Nanobody design against a bacterial ABM domain-containing protein

Target, an ABM domain-containing protein: MFENLRYGFTKANNWGNMIIVTAVLSFETEADRNAAVAATAQVQKATRDEEPGCLAYCFAADPSEPNHIQVYELWTDPESLAAHFDHPNYAAMVEILHNCSGYLASDNRLYIADDRGPVYGEGGKFRFDAVSDHQPSE

Starting nanobody, numbered sequentially along the chain: QVQLVESGGGLVQAGGSLRLSCAASGFTQKEVLMAWYRQAPGKEREWVAAITVVSGIIKYADSVKGRFTISRDNAKNTVYLQMNSLKPEDTAVYYCYVLTQDEYWGQGTQVTVSA

Co-folded model of the target and the binder:
């Protein structure tokens, strides 16, 4: 058991290391996009169910841009995301997407994120202070 | 009708080798990936090795890297697992797995590695 002498002085924290992945996948036609959603559905479920540190994983049809898939992923830490890239589920996703008709592009981003909790607090009010606080310099 | 026929399991002493086979047939959708999973008594099923059908991308679990080799015979639609330097902790039921848009599982074959 480690000494807690450094309580309050530690620089490490968990909430600064979460990873969000977003992407927009583009396809030539709505039919091509729909086929890709269908072809990946089971692997998306497998990723959520099997992989430690996967908090969210969804490749969804955009309801207003018929040629687009909107991607949202949330990972507990960078190591969980790295393990995902070594996992058979990732290899399967790559294989499916490379074999899909009409796949044009992926516009993807990584974000390091702090979880500030729910959007709404007491009385259902937006928690503006949770995201707008003037933070001390580190 | 989709069929996965596994063979090659058995009892072997530590340090020995076994070769598992899984012959796959009856698919109407494109096969994406073939893999081996295993489940030891009282444990969750875990992936061991995988190969993608078109691109040939291969992945191994860390616990088997350097000891196990997955391969595929395209003409026979058969996936193999060569297991070398077997350890007692490799004892499990080994399942063939094939992914299309759906998941398909073999019945499992027992591998037992004695000390």
């Amino acid at each position: 058991m480690f000494e807690n002498l450094r309580y309050g002085f530690t620089k490490a924290n968990n909430w600064g290391n979460m990873i969000i992945v977003t992407a927009v996948l583009s396809f030539e036609t709505e039919a091509d996009r729909n086929a890709a959603v269908a072809a990946t559905a089971q692997v998306q479920k497998a990723t959520r169910d099997e992989e430690p540190g996967c908090l969210a994983y969804c490749f969804a049809a955009d309801p207003s841009e018929p040629n687009h898939i909107q991607v949202y992923e949330l990972w507990t830490d960078p190591e969980s995301l790295a393990a995902h890239f070594d996992h058979p589920n990732y290899a399967a996703m790559v294989e499916i997407l490379h074999n899909c008709s009409g796949y044009l592009a992926s516009d993807n981003r990584l974000y390091i994120a702090d979880d500030r909790g729910p959007v709404y607090g007491e009385g259902g009010k937006f928690r503006f202070d949770a995201v707008s606080d003037h933070q001390p310099s580190e | 009708q989709v069929q996965l026929v596994e063979s090659g399991g058995g009892l072997v002493q530590a340090g020995g080798s076994l070769r598992l086979s899984c012959a796959a047939s009856g698919f109407t959708q494109k096969e994406v990936l073939m893999a081996w999973y295993r489940q030891a008594p009282g444990k969750e099923r875990e992936w061991v090795a995988a190969i993608t059908v078109v691109s040939g991308i291969i992945k191994y679990a860390d616990s088997v890297k350097g000891r196990f080799t997955i391969s595929r015979d395209n003409a026979k639609n058969t996936v193999y697992l060569q297991m070398n330097s077997l350890k007692p902790e490799d004892t499990a039921v080994y399942y063939c797995y094939v992914l299309t848009q759906d998941e398909y599982w073999g019945q499992g074959t027992q591998v037992t590695v004695s000390a």

All structures and binding outcomes here come from computation, not measurement.

As far as binding goes, Val32Tyr+Lys59Pro+Leu99Ser is predicted to be highly detrimental against the starting design, which remains the reference. The mutant cannot be placed reliably on the target. In the reference, CDR1 Val32 rests on the target's Ala92, Glu95 and Ile96, CDR2 Lys59 hydrogen-bonds to the backbone of target Phe85, and CDR3 Leu99 lies against target Gln42 and Val43. With all three sites changed, no single replacement can be blamed.

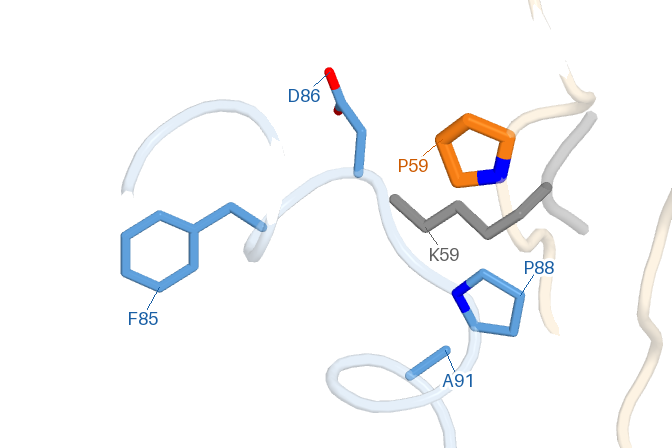
Lys59Pro overlaid on the earlier pose near Phe85, Asp86, Pro88 and Ala91, with the old side chain gray, the new one orange and target residues blue. These views use one predicted model apiece and draw its polar contacts as dashes; the text counts only contacts that most of the models share.

Mutant Gln29Glu+Lys30Pro+Val54Arg is predicted to enhance affinity and becomes the reference. CDR1 positions 29 and 30 have no lasting target contact before or after. In CDR2, Arg54 keeps the hydrogen bond from its backbone to target Glu95, gives up valine's packing there and gains a hydrogen bond to target Asn99. A long, positive side chain plausibly suits this polar, acidic spot, but its contribution is not isolated.

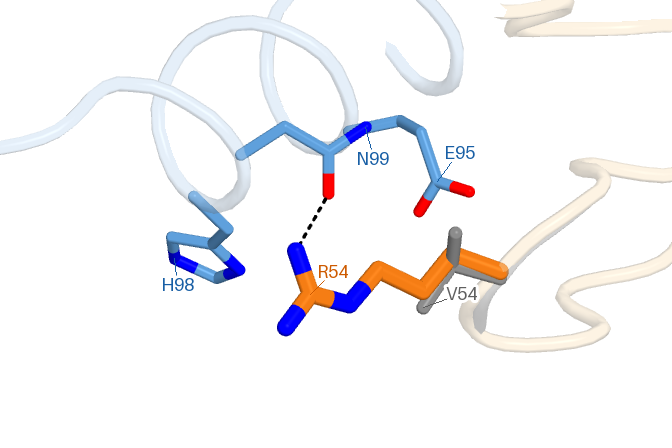
Val54Arg with target Glu95, His98 and Asn99.

Set against the reference, Arg54Lys+Lys59Phe+Gln101Glu is expected to bind more weakly and is dropped. Lys54 still bonds to target Glu95 and Asn99, Phe59 extends lysine's contacts to target His87 and Pro88, and CDR3 Glu101 touches target Ala39 as glutamine does. Elsewhere, binder Tyr37 gains a hydrogen bond to target Glu50, while binder Leu33 and Thr52 lose their packing against target Ala92 and Glu95, respectively. That loosening along the helix may outweigh the gains.

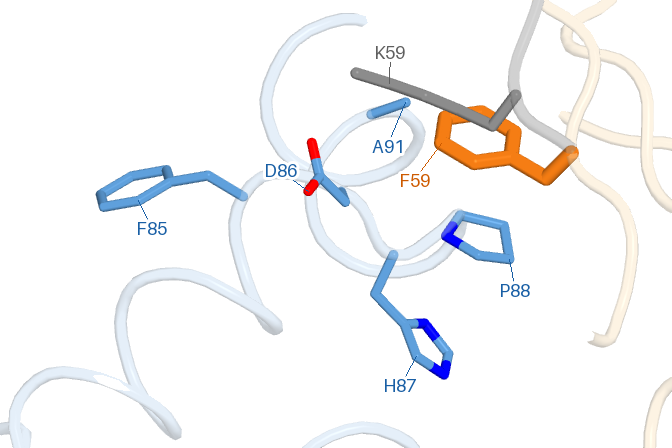
Lys59Phe with target Phe85, Asp86, His87, Pro88 and Ala91.

Swapped into the reference, Thr52Phe severely impairs predicted binding and is not kept. CDR2 Thr52 fits against the target's Ala91 and Glu95, whereas the mutant has no dependable bound structure. The likely explanation is that a phenyl ring needs too much room where the loop runs close to the target helix.

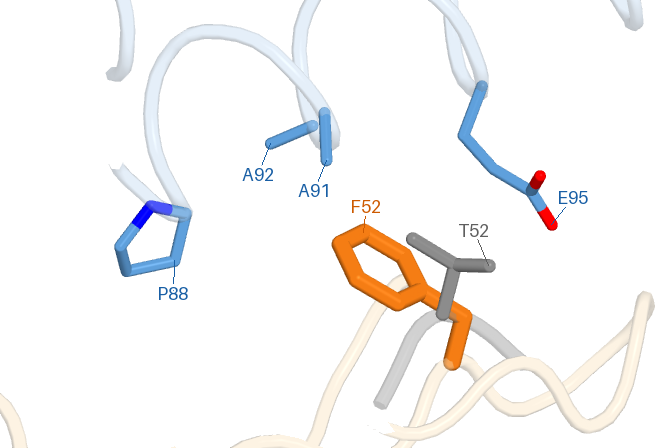
Thr52Phe with target Pro88, Ala91, Ala92 and Glu95.

For predicted binding, Leu33Phe+Ser55Gly+Lys59Tyr is very harmful, and the reference stands. No clear binding arrangement emerges. CDR1 Leu33 ordinarily covers target Pro88 and Ala92, CDR2 Ser55 bonds to target Glu95 through both backbone and side chain, and Lys59 lies along target Asp86 and Ala91. Either crowding by the rings or loss of the serine hydroxyl could be responsible.

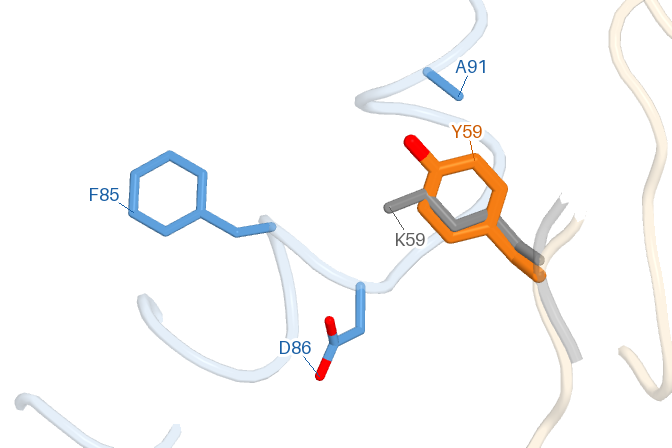
Lys59Tyr with target Phe85, Asp86 and Ala91.

Mutant Glu31Leu+Val32Ile+Asp102Glu is computed to raise affinity, and all three replacements enter the reference. Ile32 meets the same target residues as valine: Ala92, Glu95 and Ile96. CDR1 position 31 stays clear of the target, CDR3 position 102 loses a marginal contact with target Gln42, and binder Gln101 leaves target Ala39. Slightly fuller packing or less negative charge near an acidic target might help, but the contacts do not explain the gain.

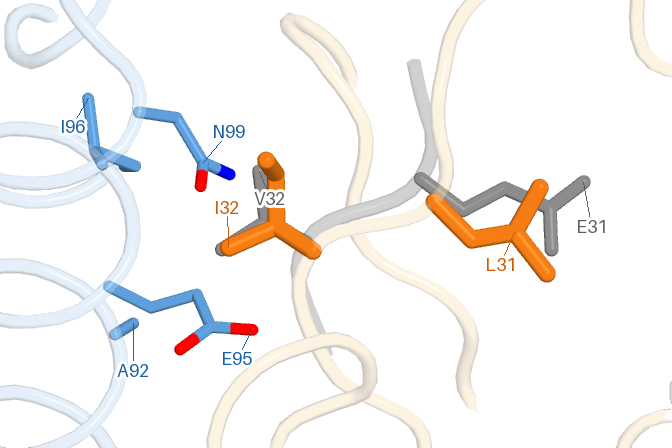
Val32Ile and Glu31Leu with target Ala92, Glu95, Ile96 and Asn99.

Arg54Met+Lys59Leu+Leu99Thr and the reference are predicted to bind about equally, so the reference is retained. Met54 keeps the backbone bond to target Glu95 and leans against that residue, but loses the bond to target Asn99. Leu59 touches target Asp86 and Pro88 without lysine's bond to Phe85. Thr99 leaves target Val43 and only grazes Gln42, while binder Gln101 regains target Ala39. The lost contacts appear dispensable, or else are compensated.

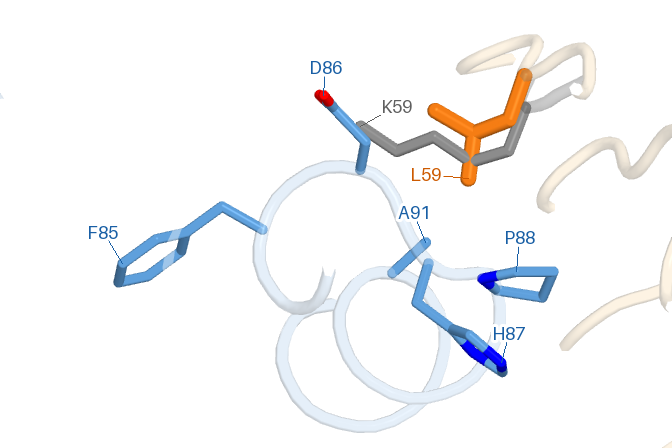
Lys59Leu with target Phe85, Asp86, His87, Pro88 and Ala91.

Introducing Leu99Lys sharply reduces predicted binding, and the mutant is discarded. Binder Leu99 sits against the target's hydrophobic Val43, and with lysine the complex cannot be modelled with confidence. Since the preceding mutant tolerates threonine, losing the leucine contact seems an insufficient explanation. Putting a long, charged side chain into nonpolar surroundings is the likelier cost.

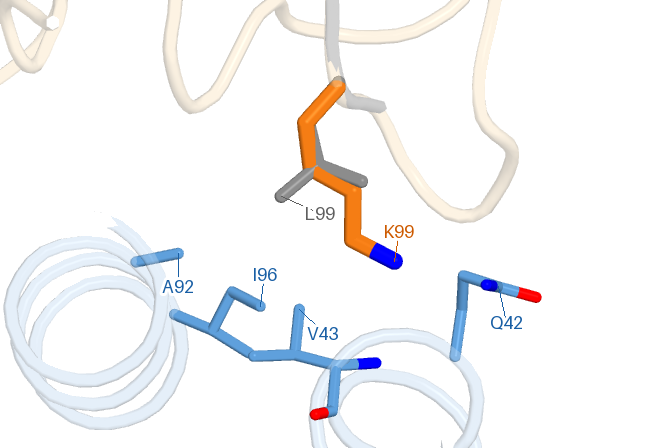
Leu99Lys overlaid on the earlier pose, with target Gln42, Val43, Ala92 and Ile96.

In terms of modelled binding, Pro30Lys+Ile32Val+Arg54Leu is roughly neutral and leaves the reference unchanged. Position 30 remains out of contact, and Val32 covers the same target patch as isoleucine. Leu54 keeps its backbone bond to target Glu95 and rests against target Asn99 instead of hydrogen-bonding to it. This suggests that neither proline at 30, the extra carbon at 32 nor the charge at 54 is essential.

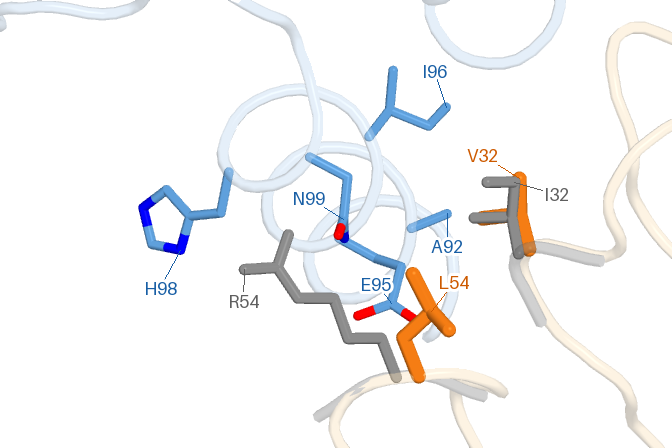
Ile32Val and Arg54Leu with target Ala92, Glu95, Ile96, His98 and Asn99.

Mutant Arg54Thr+Ser55Asp+Lys59Tyr is predicted to lower affinity greatly and is set aside. It has no trustworthy placement on the target. In the reference, binder positions 54 and 55 both donate hydrogen bonds to target Glu95, so aspartate at 55 would put a negative charge where a donor is useful. Repulsion is plausible, although Lys59Tyr, beside target Asp86, also occurs in an earlier mutant with a large predicted loss.

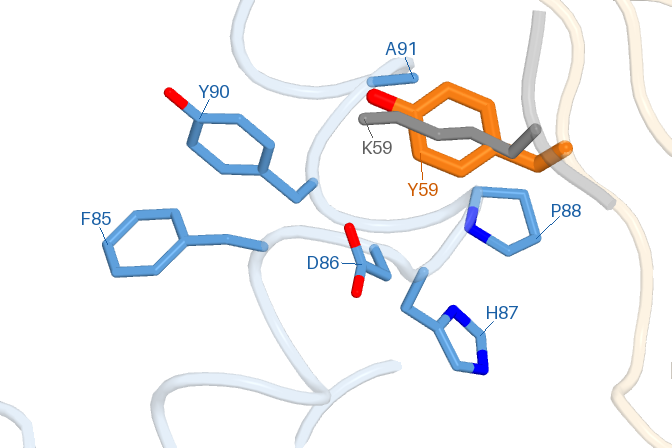
Lys59Tyr with target Phe85, Asp86, His87, Pro88, Tyr90 and Ala91.

Compared with the reference, Arg54Lys+Ile57Tyr+Glu103Asn is modelled as the weaker binder and is not adopted. CDR2 Tyr57 lies against target Ala91, which isoleucine only brushes, and binder Lys59 trades its Ala91 contact for a salt bridge with target Asp86. However, Lys54 lacks the bond to target Asn99, and CDR3 Asn103 touches target Gln42 without glutamate's hydrogen bond. Those losses may matter more than removing a negative charge near target Glu50.

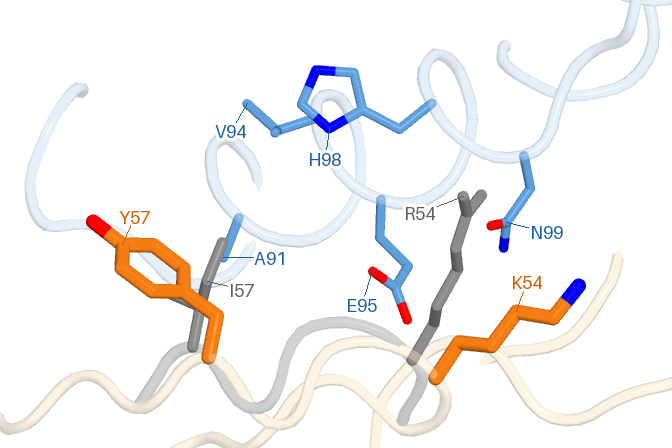
Arg54Lys and Ile57Tyr with target Ala91, Val94, Glu95, His98 and Asn99.

Placed in the reference, Lys59Asn makes little difference to predicted binding and is not carried forward. Lysine bonds to the backbone of target Phe85 and lies along Asp86 and Ala91, whereas asparagine simply bonds to the backbone of Asp86. In this setting, binder position 59 apparently needs neither length nor positive charge.

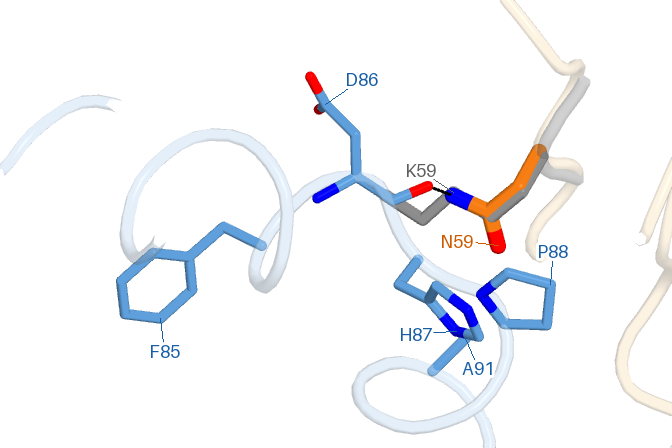
Lys59Asn with target Phe85, Asp86, His87, Pro88 and Ala91.

Where predicted binding is concerned, Ala50Tyr is beneficial, and the mutant becomes the reference. CDR2 Ala50 reaches only target Pro88. Tyrosine spreads over target His87, Pro88 and Ala91 and hydrogen-bonds to the backbone of Asp86. Nearby, binder Lys59 exchanges its packing against target Asp86 and Ala91 for a salt bridge with Asp86. The ring probably fills space that alanine leaves empty, with proline offering a good surface for an aromatic group and the hydroxyl adding a polar anchor.

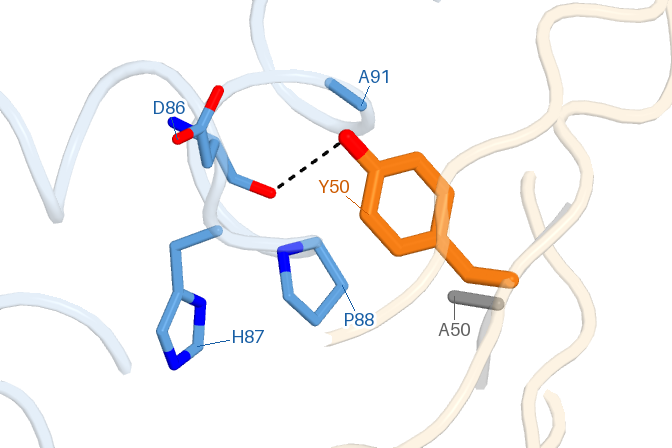
Ala50Tyr with target Asp86, His87, Pro88 and Ala91.

Mutant Tyr50Lys is expected to lose much of its affinity, so tyrosine stays. The tyrosine's contacts from target Asp86 to Ala91 give way to an uncertain binding mode. Even with acidic Asp86 nearby, a flexible, charged chain seems poorly suited to covering target Pro88, where alanine is tolerated and tyrosine favored.

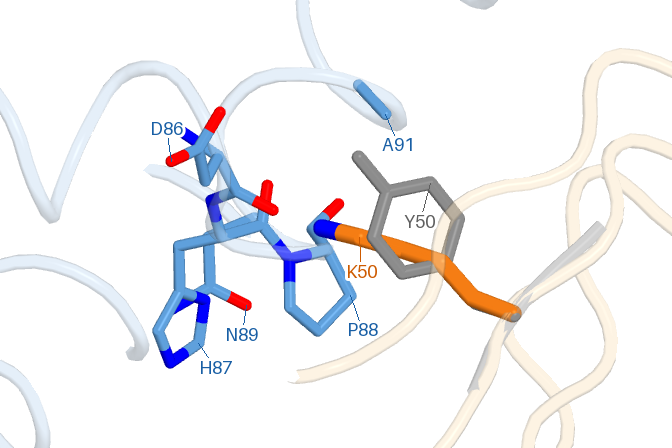
Tyr50Lys overlaid on the earlier pose, with target Asp86, His87, Pro88, Asn89 and Ala91.

Arg54Asn is computed to bind about as well as the reference, which is kept. Arginine here bonds to target Glu95, Asn99 and the backbone of His98, and also rests against Asn99. Asparagine preserves just the hydrogen bonds to Glu95 and Asn99, so arginine's longer reach seems to add little.

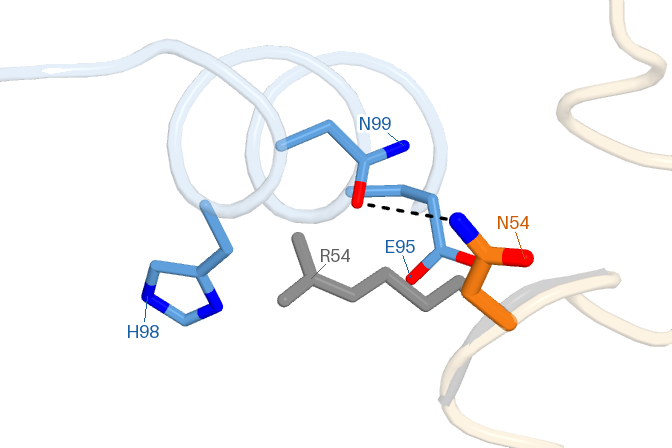
Arg54Asn with target Glu95, His98 and Asn99.

Built into the reference, Ile32Arg+Tyr50Leu+Arg54Lys strongly impairs predicted binding and is rejected. The model finds no convincing way to seat it. Arg32 brings charge to the spot where isoleucine meets target Glu95 and the hydrophobic Ile96, while Leu50 lacks the ring and hydroxyl that engage target Pro88 and Asp86. Every mutant containing Lys54 has also fared worse, but always alongside other replacements, so the cause remains open.

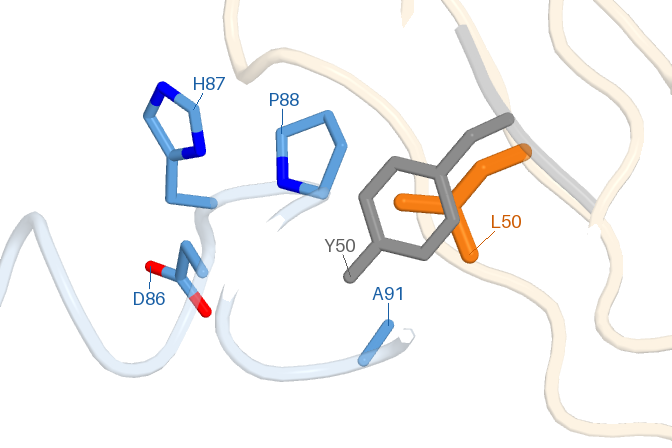
Tyr50Leu with target Asp86, His87, Pro88 and Ala91.

As far as computed binding goes, Ile32Val+Arg54Val+Glu102Asp is about neutral, and the reference holds. Val32 touches target Ala92 as well as Glu95 and Ile96, and position 102 makes no persistent contact either way. Val54 loses the links to target His98 and Asn99 but keeps its backbone bond to Glu95. All three are starting residues, which cautions against crediting the earlier gains to Ile32, Arg54 or Glu102.

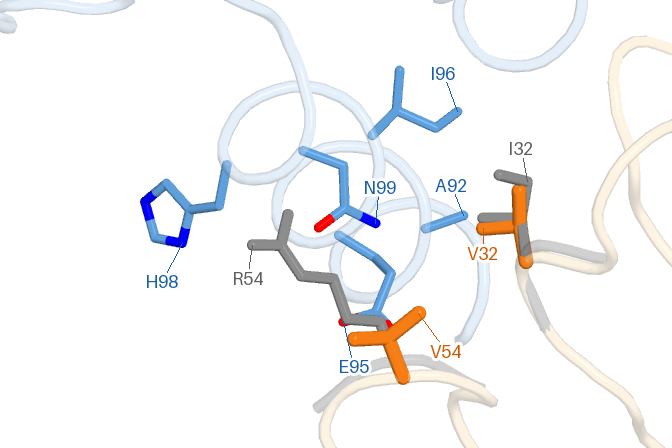
Ile32Val and Arg54Val with target Ala92, Glu95, Ile96, His98 and Asn99.

The best design overall carries Gln29Glu+Lys30Pro+Glu31Leu+Val32Ile+Ala50Tyr+Val54Arg+Asp102Glu. It is predicted to bind far better than the starting nanobody, with a confidently modelled interface.

Final sequence: QVQLVESGGGLVQAGGSLRLSCAASGFTEPLILMAWYRQAPGKEREWVAYITVRSGIIKYADSVKGRFTISRDNAKNTVYLQMNSLKPEDTAVYYCYVLTQEEYWGQGTQVTVSA

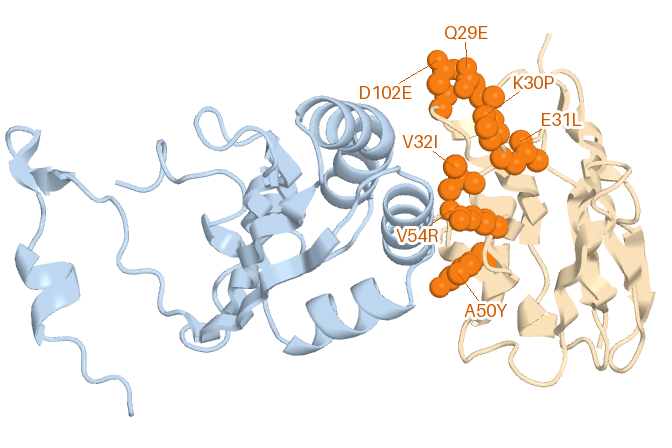
The whole final complex, with the target pale blue, the binder pale orange and side chains that differ from the start as orange spheres.

The predictions favor a binder that covers the target's mostly helical surface from Asp86 to Asn99. Tyrosine at binder position 50, the only replacement shown to help on its own, caps target Pro88 and bonds to the Asp86 backbone, with framework Trp47 and CDR1 Leu33 also contacting the proline. Valine or isoleucine suits position 32, against target Ile96, and a compact threonine suits 52. The backbone of binder residues 53 to 55 and the Ser55 hydroxyl hold target Glu95. Side chains at 54 and 59 are more forgiving: arginine, asparagine, valine, leucine and methionine appear acceptable at 54, and lysine, asparagine and leucine at 59. In CDR3, the predictions favor an uncharged residue at 99 near target Val43 and are consistent with keeping the bond from Glu103 to target Gln42.

The clearest things to avoid, by prediction, are lysine at binder positions 50 or 99 and a bulky ring at 52. Arginine or tyrosine at 32, phenylalanine at 33, lysine at 54, glycine or aspartate at 55, and aromatics or proline at 59 also warrant caution, though each is seen only in combination with other replacements.